The surface this nanobody covers is a patch of beta strands and neighbouring loops, where hydrophobic side chains lie among charged ones. It belongs to a head-tail adaptor protein from Dethiosulfovibrionaceae, and the sequence may represent just one domain.

Target: MRAGQYRDRVEHRRVVKIKDAMGGFKNFEQRLGFRWANVAVPKARDNILAMQGVELRTHVVTVRDRPDAPQMGDILICRALRLRVLAARPDPANACVYLDCVSDKP

Starting nanobody: EVQLVESGGGLVQPGGSLTLSCAASGFTFSNYFDAWYRQAPGKKRELVAAIFPPGFTRYMDSVKGRFTISRDNAKNSVYLQMNSLRAEDTAVYYCARIRIGFGLTASWGQGTLVTVSS

Predicted structure:
């Protein structure tokens, strides 16, 4: 495993439900800290539907295989990108986890 | 291979409502999301709404507040509730199931026509 492969600094957040004053629930983004990751740039063939006008872009984010690795539903923020984790795919042989993400753009 | 069958299209007056249904059957990838696309004659196919495994949704700007995508896991079905329909919503609507990762692979339905006309 080469240090140069994990060159992106990513903020990790988790959506949790908290009680509001009216007894209901609201979503809160709990900050879980920062980690080094590889945030892959999508290629048109690999990650974007071949649909005119489609703004749906996907990213693969690779992190080290640790107990606190991001999971489905988590939010990853890197520079201008805000990503939602759709799936986590562990690779124990390479001590990493691949995170399939979609951009969460307004 | 997953098979997707749309239904619920038809002719409706402006301001009216329709519910589109998409029934999925057969094999499905473990990591996927569902979407509705539409294509008007002479226009590009465009994403209308998507629903992702964590439960969040995305809408194109022109349909926000009027359309709602939902999913019934027990029926393996996806729905598009369309309210306050406008002439510009006239199109063939397609259900899609899209594999996440490993290159984008989509399964498409045959489409259902929605016509909004006086």
């Amino acid at each position: 495993m080469r240090a140069g492969q994990y060159r992106d600094r990513v903020e990790h957040r988790r959506v949790v439900k908290i009680k509001d004053a009216m007894g209901g629930f609201k979503n809160f983004e709990q900050r879980l800290g920062f980690r080094w990751a590889n945030v892959a740039v999508p290629k048109a063939r690999d990650n974007i539907l071949a649909m005119q006008g489609v703004e749906l872009r996907t990213h693969v984010v690779t992190v080290r295989d640790r107990p606190d690795a991001p999971q489905m539903g988590d939010i990853l923020i890197c520079r201008a990108l805000r990503l939602r984790v759709l799936a986590a795919r562990p690779d124990p042989a390479n001590a990493c986890v691949y995170l399939d993400c979609v951009s969460d753009k307004p | 291979e997953v098979q997707l069958v749309e239904s619920g299209g038809g002719l409706v007056q402006p301001g009216g409502s329709l519910t589109l249904s998409c029934a999925a059957s057969g094999f499905t990838f473990s990591n996927y999301f569902d979407a509705w696309y539409r294509q008007a004659p002479g226009k590009k196919r465009e994403l209308v709404a998507a629903i992702f495994p964590p439960g969040f949704t995305r809408y194109m700007d022109s349909v926000k507040g009027r359309f709602t995508i939902s999913r019934d896991n027990a029926k393996n079905s996806v729905y598009l509730q369309m309210n306050s329909l406008r002439a510009e919503d006239t199109a063939v609507y397609y259900c899609a199931r899209i594999r996440i990762g490993f290159g984008l692979t989509a399964s498409w339905g045959q489409g259902t026509l929605v016509t909004v006309s006086s």

Every structure and outcome here is computed, and none has been checked by experiment. Residues are numbered sequentially along each chain, without an antibody numbering scheme.

At the start, the binder's CDR2 loop sets Phe52, Pro54 and Phe56 around target Leu86. In CDR3, Ile100 also meets that leucine, while Ile98 and Leu104 rest on target Leu49. Each mutant is built on and compared with the reference, the best design so far.

What happens when P54G and R58I enter CDR2 together?

Prediction: The modelled interaction gets weaker. Binder Pro54 lies against target Met72, Gly73 and Leu86, whereas glycine makes no lasting contact. Binder Ile58 leans on target Val102 but cannot supply arginine's hydrogen bond to the backbone of target Ser103. The pose also shifts, and either swap could be responsible.

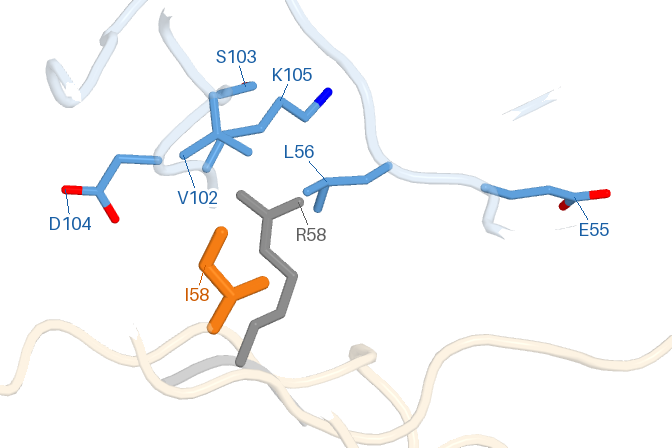
R58I near target Leu56, Val102 and Ser103, with the old side chain gray, the new one orange and target residues blue. Here and below, any dashes link polar atoms that lie close in one sampled model; a bond that most other predictions lack is treated as absent in the text.

And if P54G comes with R58Y and I98P?

Prediction: Computed binding goes down sharply. No reliable pose emerges, so the new contacts are unknown. In the reference, binder Ile98 rests on target Leu49. Proline there might distort the base of CDR3, but its effect cannot be separated from the CDR2 swaps.

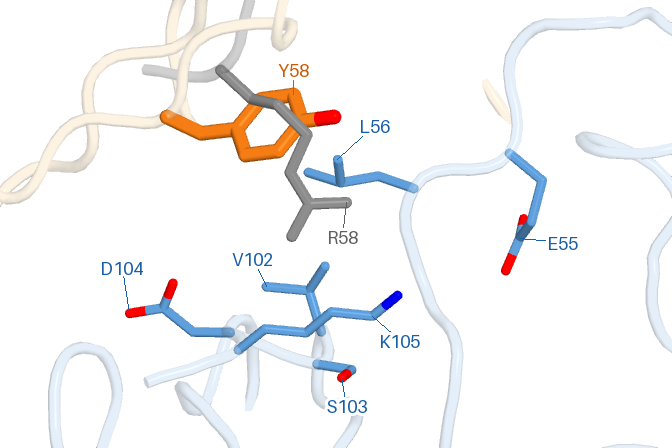
R58Y beside target Leu56, Val102, Ser103 and Asp104.

How does the binder respond to F33W and F52N?

Prediction: The pair is predicted to destabilize the complex greatly. Both binder phenylalanines touch target Leu56, and Phe52 also reaches target Leu86. Tryptophan may crowd this spot, and polar asparagine seems a poor partner for leucines, although the mutant cannot be placed with confidence.

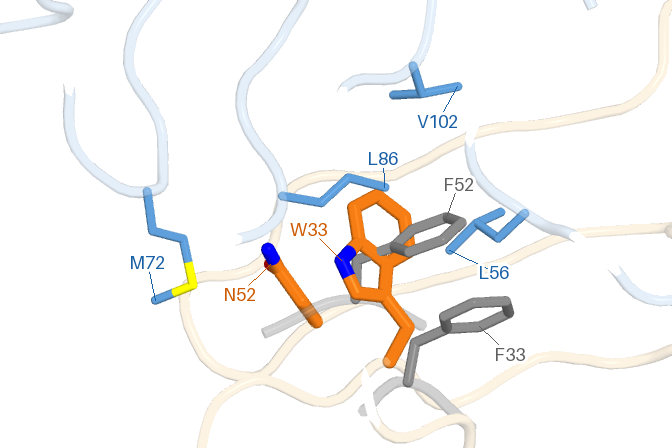
F33W and F52N with target Leu56, Met72, Leu86 and Val102.

What about pairing P54G with G103D?

Prediction: Computed binding goes up, and this mutant becomes the reference. Binder Gly54 only brushes target Met72, and Asp103 grazes target Pro42 and Lys43. As the pose shifts, however, binder Phe102 settles against target Val60 and Tyr98 and forms a backbone hydrogen bond with target Lys43. The gain plausibly comes from this reseating of CDR3 more than from either new residue's own contacts.

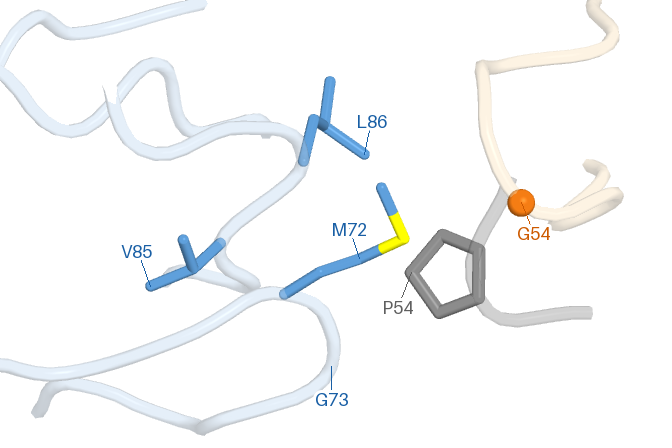
P54G near target Met72, Gly73, Val85 and Leu86.

Where do F33D, F52Y and D103E take this reference?

Prediction: The modelled interaction gets much weaker. Binder position 33 trades packing on target Leu56 for a salt bridge to target Arg57, and Tyr52 adds a hydrogen bond to that leucine's backbone. But the binder moves, its Glu103 finds no steady partner, and its Arg58 lets go of target Ser103 and Asp104. The new polar contacts apparently fail to repay what is lost.

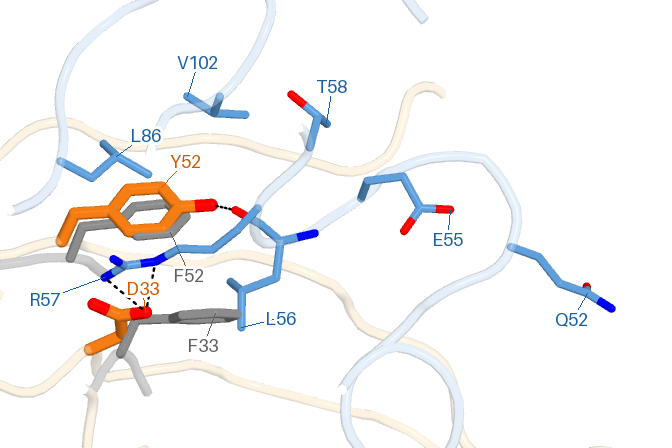
F52Y and F33D among target Leu56, Arg57, Leu86 and Val102.

What would you expect from R58Q with L104V?

Prediction: Computed binding is essentially unchanged, and the reference stays. Binder Gln58 rests on target Leu56, giving up arginine's bonds to target Ser103 and Asp104 but also removing a positive charge near target Arg84. Binder Val104 still meets target Ile48 and Leu49, though it loses Pro42 and Lys43. Fresh packing elsewhere, including binder Phe33 on target Leu49, may balance the losses.

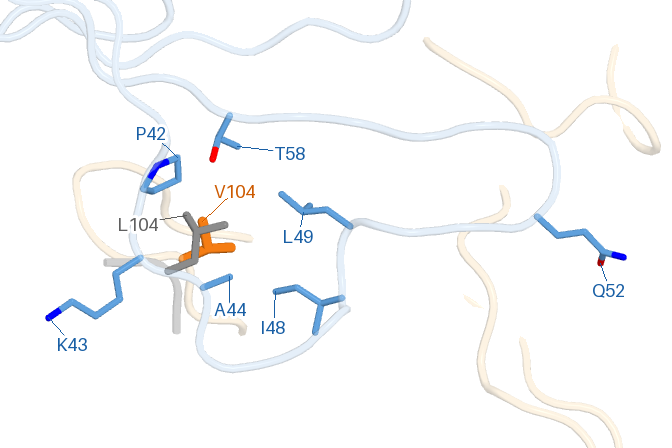
L104V beside target Pro42, Lys43, Ile48 and Leu49.

How does CDR3 take I100L, F102D and T105P?

Prediction: These swaps are predicted to destabilize the complex severely, leaving no dependable pose. Aspartate removes the binder ring that lies on target Val60 and Tyr98, and proline may constrain the loop near target Ile48. Leucine is chemically the mildest change, though this mutant isolates none of them.

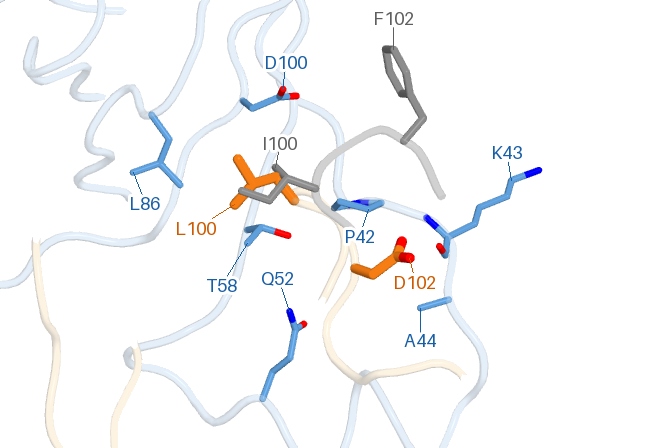
F102D and I100L laid onto the reference pose, near target Pro42, Lys43, Leu86 and Asp100.

What do R58K and F102Y do together?

Prediction: Computed binding goes down. Binder Lys58 hydrogen-bonds to the backbone of target Glu55 and Ser103 but lacks the salt bridge to Asp104. In the shifted pose, binder Tyr102 merely skims target Arg89, and both CDR3 backbone bonds to target Lys43 disappear. The added hydroxyl may fit poorly where phenylalanine sits.

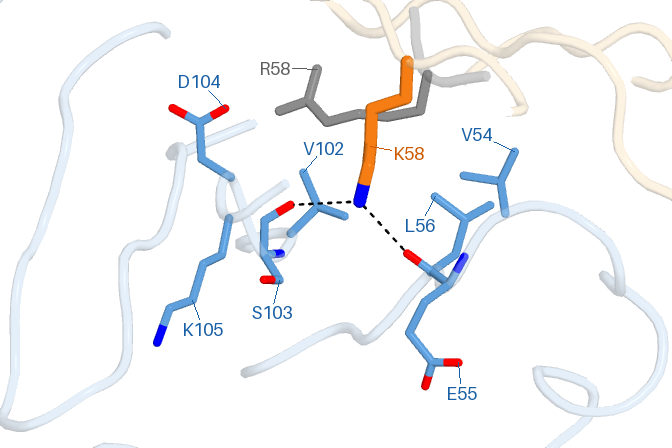
R58K with target Val54, Glu55, Leu56, Ser103 and Asp104.

Suppose the swaps are F56W, I100H and G101F: what follows?

Prediction: The modelled interaction becomes far weaker, and the binder's placement is uncertain. In the reference, binder Gly101 passes close to target Pro42, Val60, Arg89 and Asp100, so a ring may find no room. Histidine also brings polarity toward target Leu86, while tryptophan adds bulk beside target Arg84.

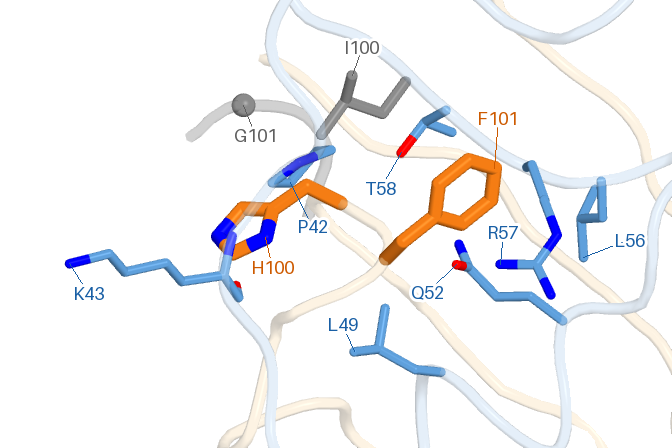
G101F and I100H laid onto the reference pose, near target Pro42, Lys43, Leu56 and Thr58.

Which way does the complex go with G55D, R58Q and I100L?

Prediction: The trio is predicted to stabilize it, giving a new reference. Binder Gln58 keeps the hydrogen bond to target Ser103, shedding both the salt bridge to Asp104 and the like charge near Arg84. Binder Leu100 covers target Leu86 and Asp100 as isoleucine does, while binder Asp55 has no steady partner. A new hydrogen bond from the binder's Gly101 backbone to target Asp100 may contribute, but no single swap can take the credit.

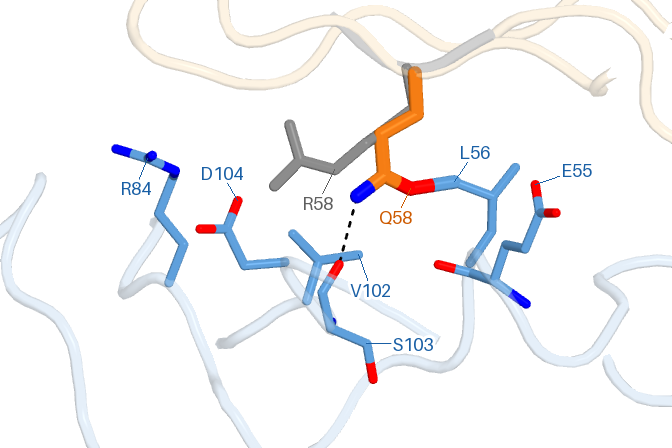
R58Q near target Arg84, Val102, Ser103 and Asp104.

What is the effect of Y32S, Q58K and F102D?

Prediction: Computed binding goes down steeply. Binder position 32 makes no lasting contact either way, and Lys58 preserves the bond to target Ser103. Binder Asp102 still hydrogen-bonds to target Lys43 but abandons Val60 and Tyr98, while binder Leu104 loses its own bond to that lysine. Replacing the hydrophobic ring with a charge is a likely cause.

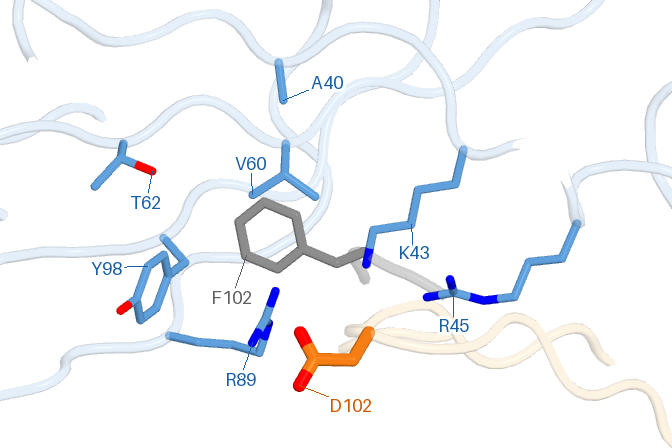
F102D among target Ala40, Lys43, Val60 and Tyr98.

What if Q58V is joined by G101R?

Prediction: The two swaps are predicted to destabilize the complex greatly. The resulting pose is too uncertain to read, so the explanation rests on the reference. There, binder Gln58 hydrogen-bonds to the backbone of target Ser103, which a valine side chain cannot do. Arginine at binder position 101 might seem a natural partner for target Asp100, but, like phenylalanine, it may be too large for the space glycine occupies.

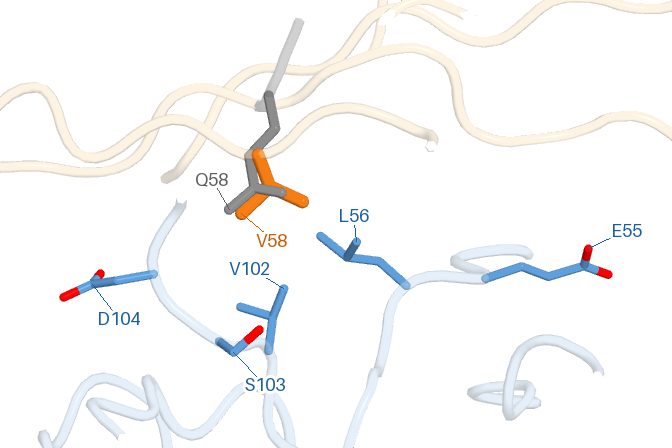
Q58V beside target Leu56, Val102, Ser103 and Asp104.

How about D103N alongside L104T?

Prediction: A much weaker modelled interaction results. Binder Leu104 nestles against target Pro42 and Ile48 and pairs its backbone with Lys43, whereas threonine, in a shifted pose, only grazes target Leu49. Binder Asn103 loses even aspartate's light contacts. A small polar side chain at 104 probably seats the loop less well, though the lost charge at 103 may matter too.

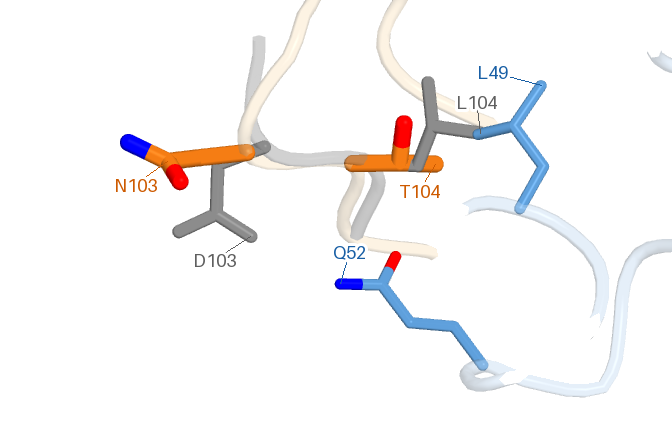
L104T and D103N near target Leu49 and Gln52, with the old binder laid onto the new pose.

What comes of combining F52L, P53D and L104N?

Prediction: The combination is predicted to destabilize the complex strongly, and no trustworthy pose is found. In the reference, binder Phe52 spans target Leu56, Leu86 and Val102, with binder Pro53 also on Leu86. Shrinking one and charging the other, while making position 104 polar, may erode the hydrophobic contacts of both loops at once.

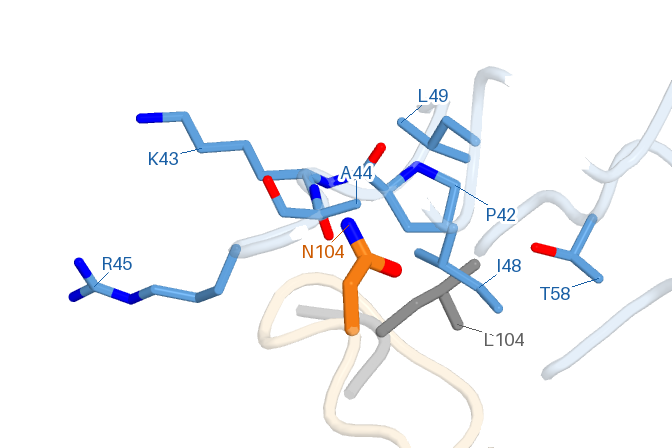
L104N laid onto the reference pose, among target Pro42, Lys43, Ile48 and Leu49.

How does a mutant carrying P53V and L104D fare?

Prediction: Computed binding goes down by a wide margin. The pose shifts, and binder position 53 moves from target Leu86 to Gly73. Binder Asp104 forms a salt bridge with target Arg45 and touches Asn47, but gives up leucine's hold on Pro42, Lys43 and Ile48. Binder Leu100 and Gly101 also part from target Asp100. The salt bridge seems poor compensation for unseating CDR3.

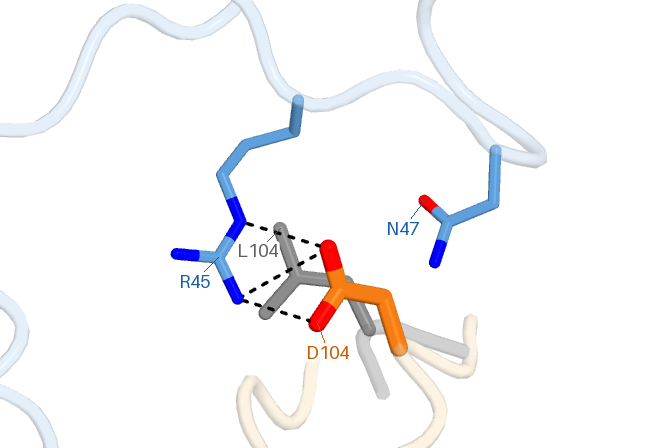
L104D with target Arg45 and Asn47, the old binder laid onto the new pose.

What changes with F56L and Q58R?

Prediction: The modelled interaction gets stronger, and this mutant takes over as the reference. Binder Leu56 only brushes target Arg84, Leu86 and Val102, where phenylalanine rests on Arg84 and Val102. Binder Arg58 keeps the bond to target Ser103, regains the salt bridge to Asp104 and lies against Met51. The binder's framework joins in, as Leu47 moves from target Leu56 to Leu49 and Asp61 pairs its backbone with target Gln52. A smaller residue at 56 may allow this fit, though the swaps are not tested separately.

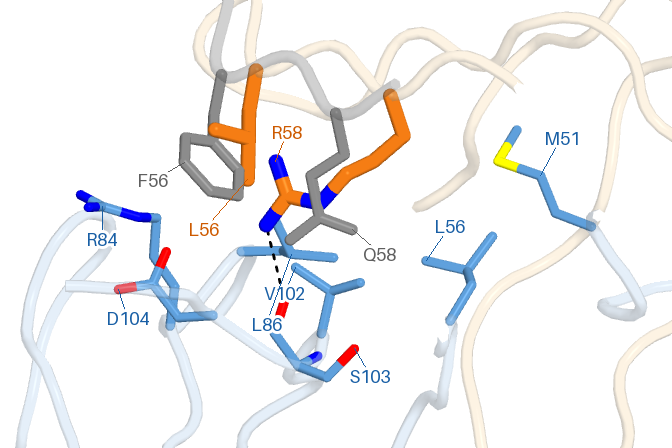
Q58R and F56L among target Met51, Arg84, Leu86, Val102, Ser103 and Asp104.

This last mutant is the best overall, with computed binding far above that of the start and a confidently modelled interface. It carries P54G, G55D, F56L, I100L and G103D, with position 58 back at arginine.

Final nanobody: EVQLVESGGGLVQPGGSLTLSCAASGFTFSNYFDAWYRQAPGKKRELVAAIFPGDLTRYMDSVKGRFTISRDNAKNSVYLQMNSLRAEDTAVYYCARIRLGFDLTASWGQGTLVTVSS

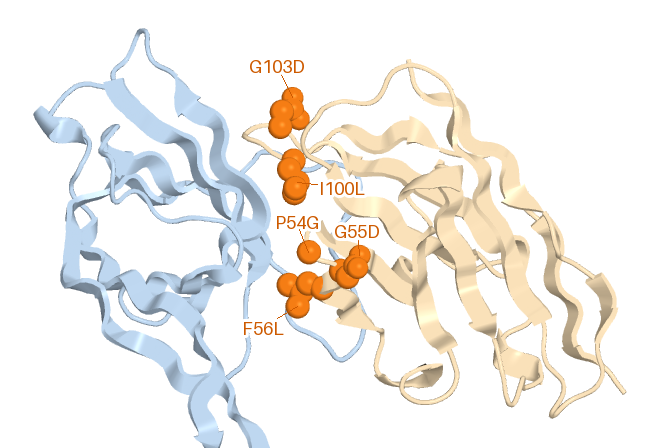
The whole final complex, target pale blue and binder pale orange, with side chains that differ from the start as orange spheres.

For this target, the predictions favor a CDR3 that combines hydrophobic packing with backbone hydrogen bonds. Binder Leu100 covers target Leu86, and Gly101 bonds to target Asp100. Binder Phe102 lies on target Ala40, Val60 and Tyr98, and Leu104 on target Pro42, Ala44, Ile48 and Leu49, with both backbones bonded to target Lys43. Between them, binder Asp103 reaches target Arg45. Valine at 104 appears tolerable in the one pairing tried.

In CDR2, they favor Phe52 and Pro53 over target Leu86, and arginine or glutamine at 58 to reach the backbone of target Ser103. They disfavor bulk at binder position 101, polar or charged replacements at 52, 102 and 104, and hydrophobic or aromatic residues at 58, although each of these appears only alongside other swaps. In these models, a new salt bridge does not make up for losing the hydrophobic contacts and hydrogen bonds that seat the two loops.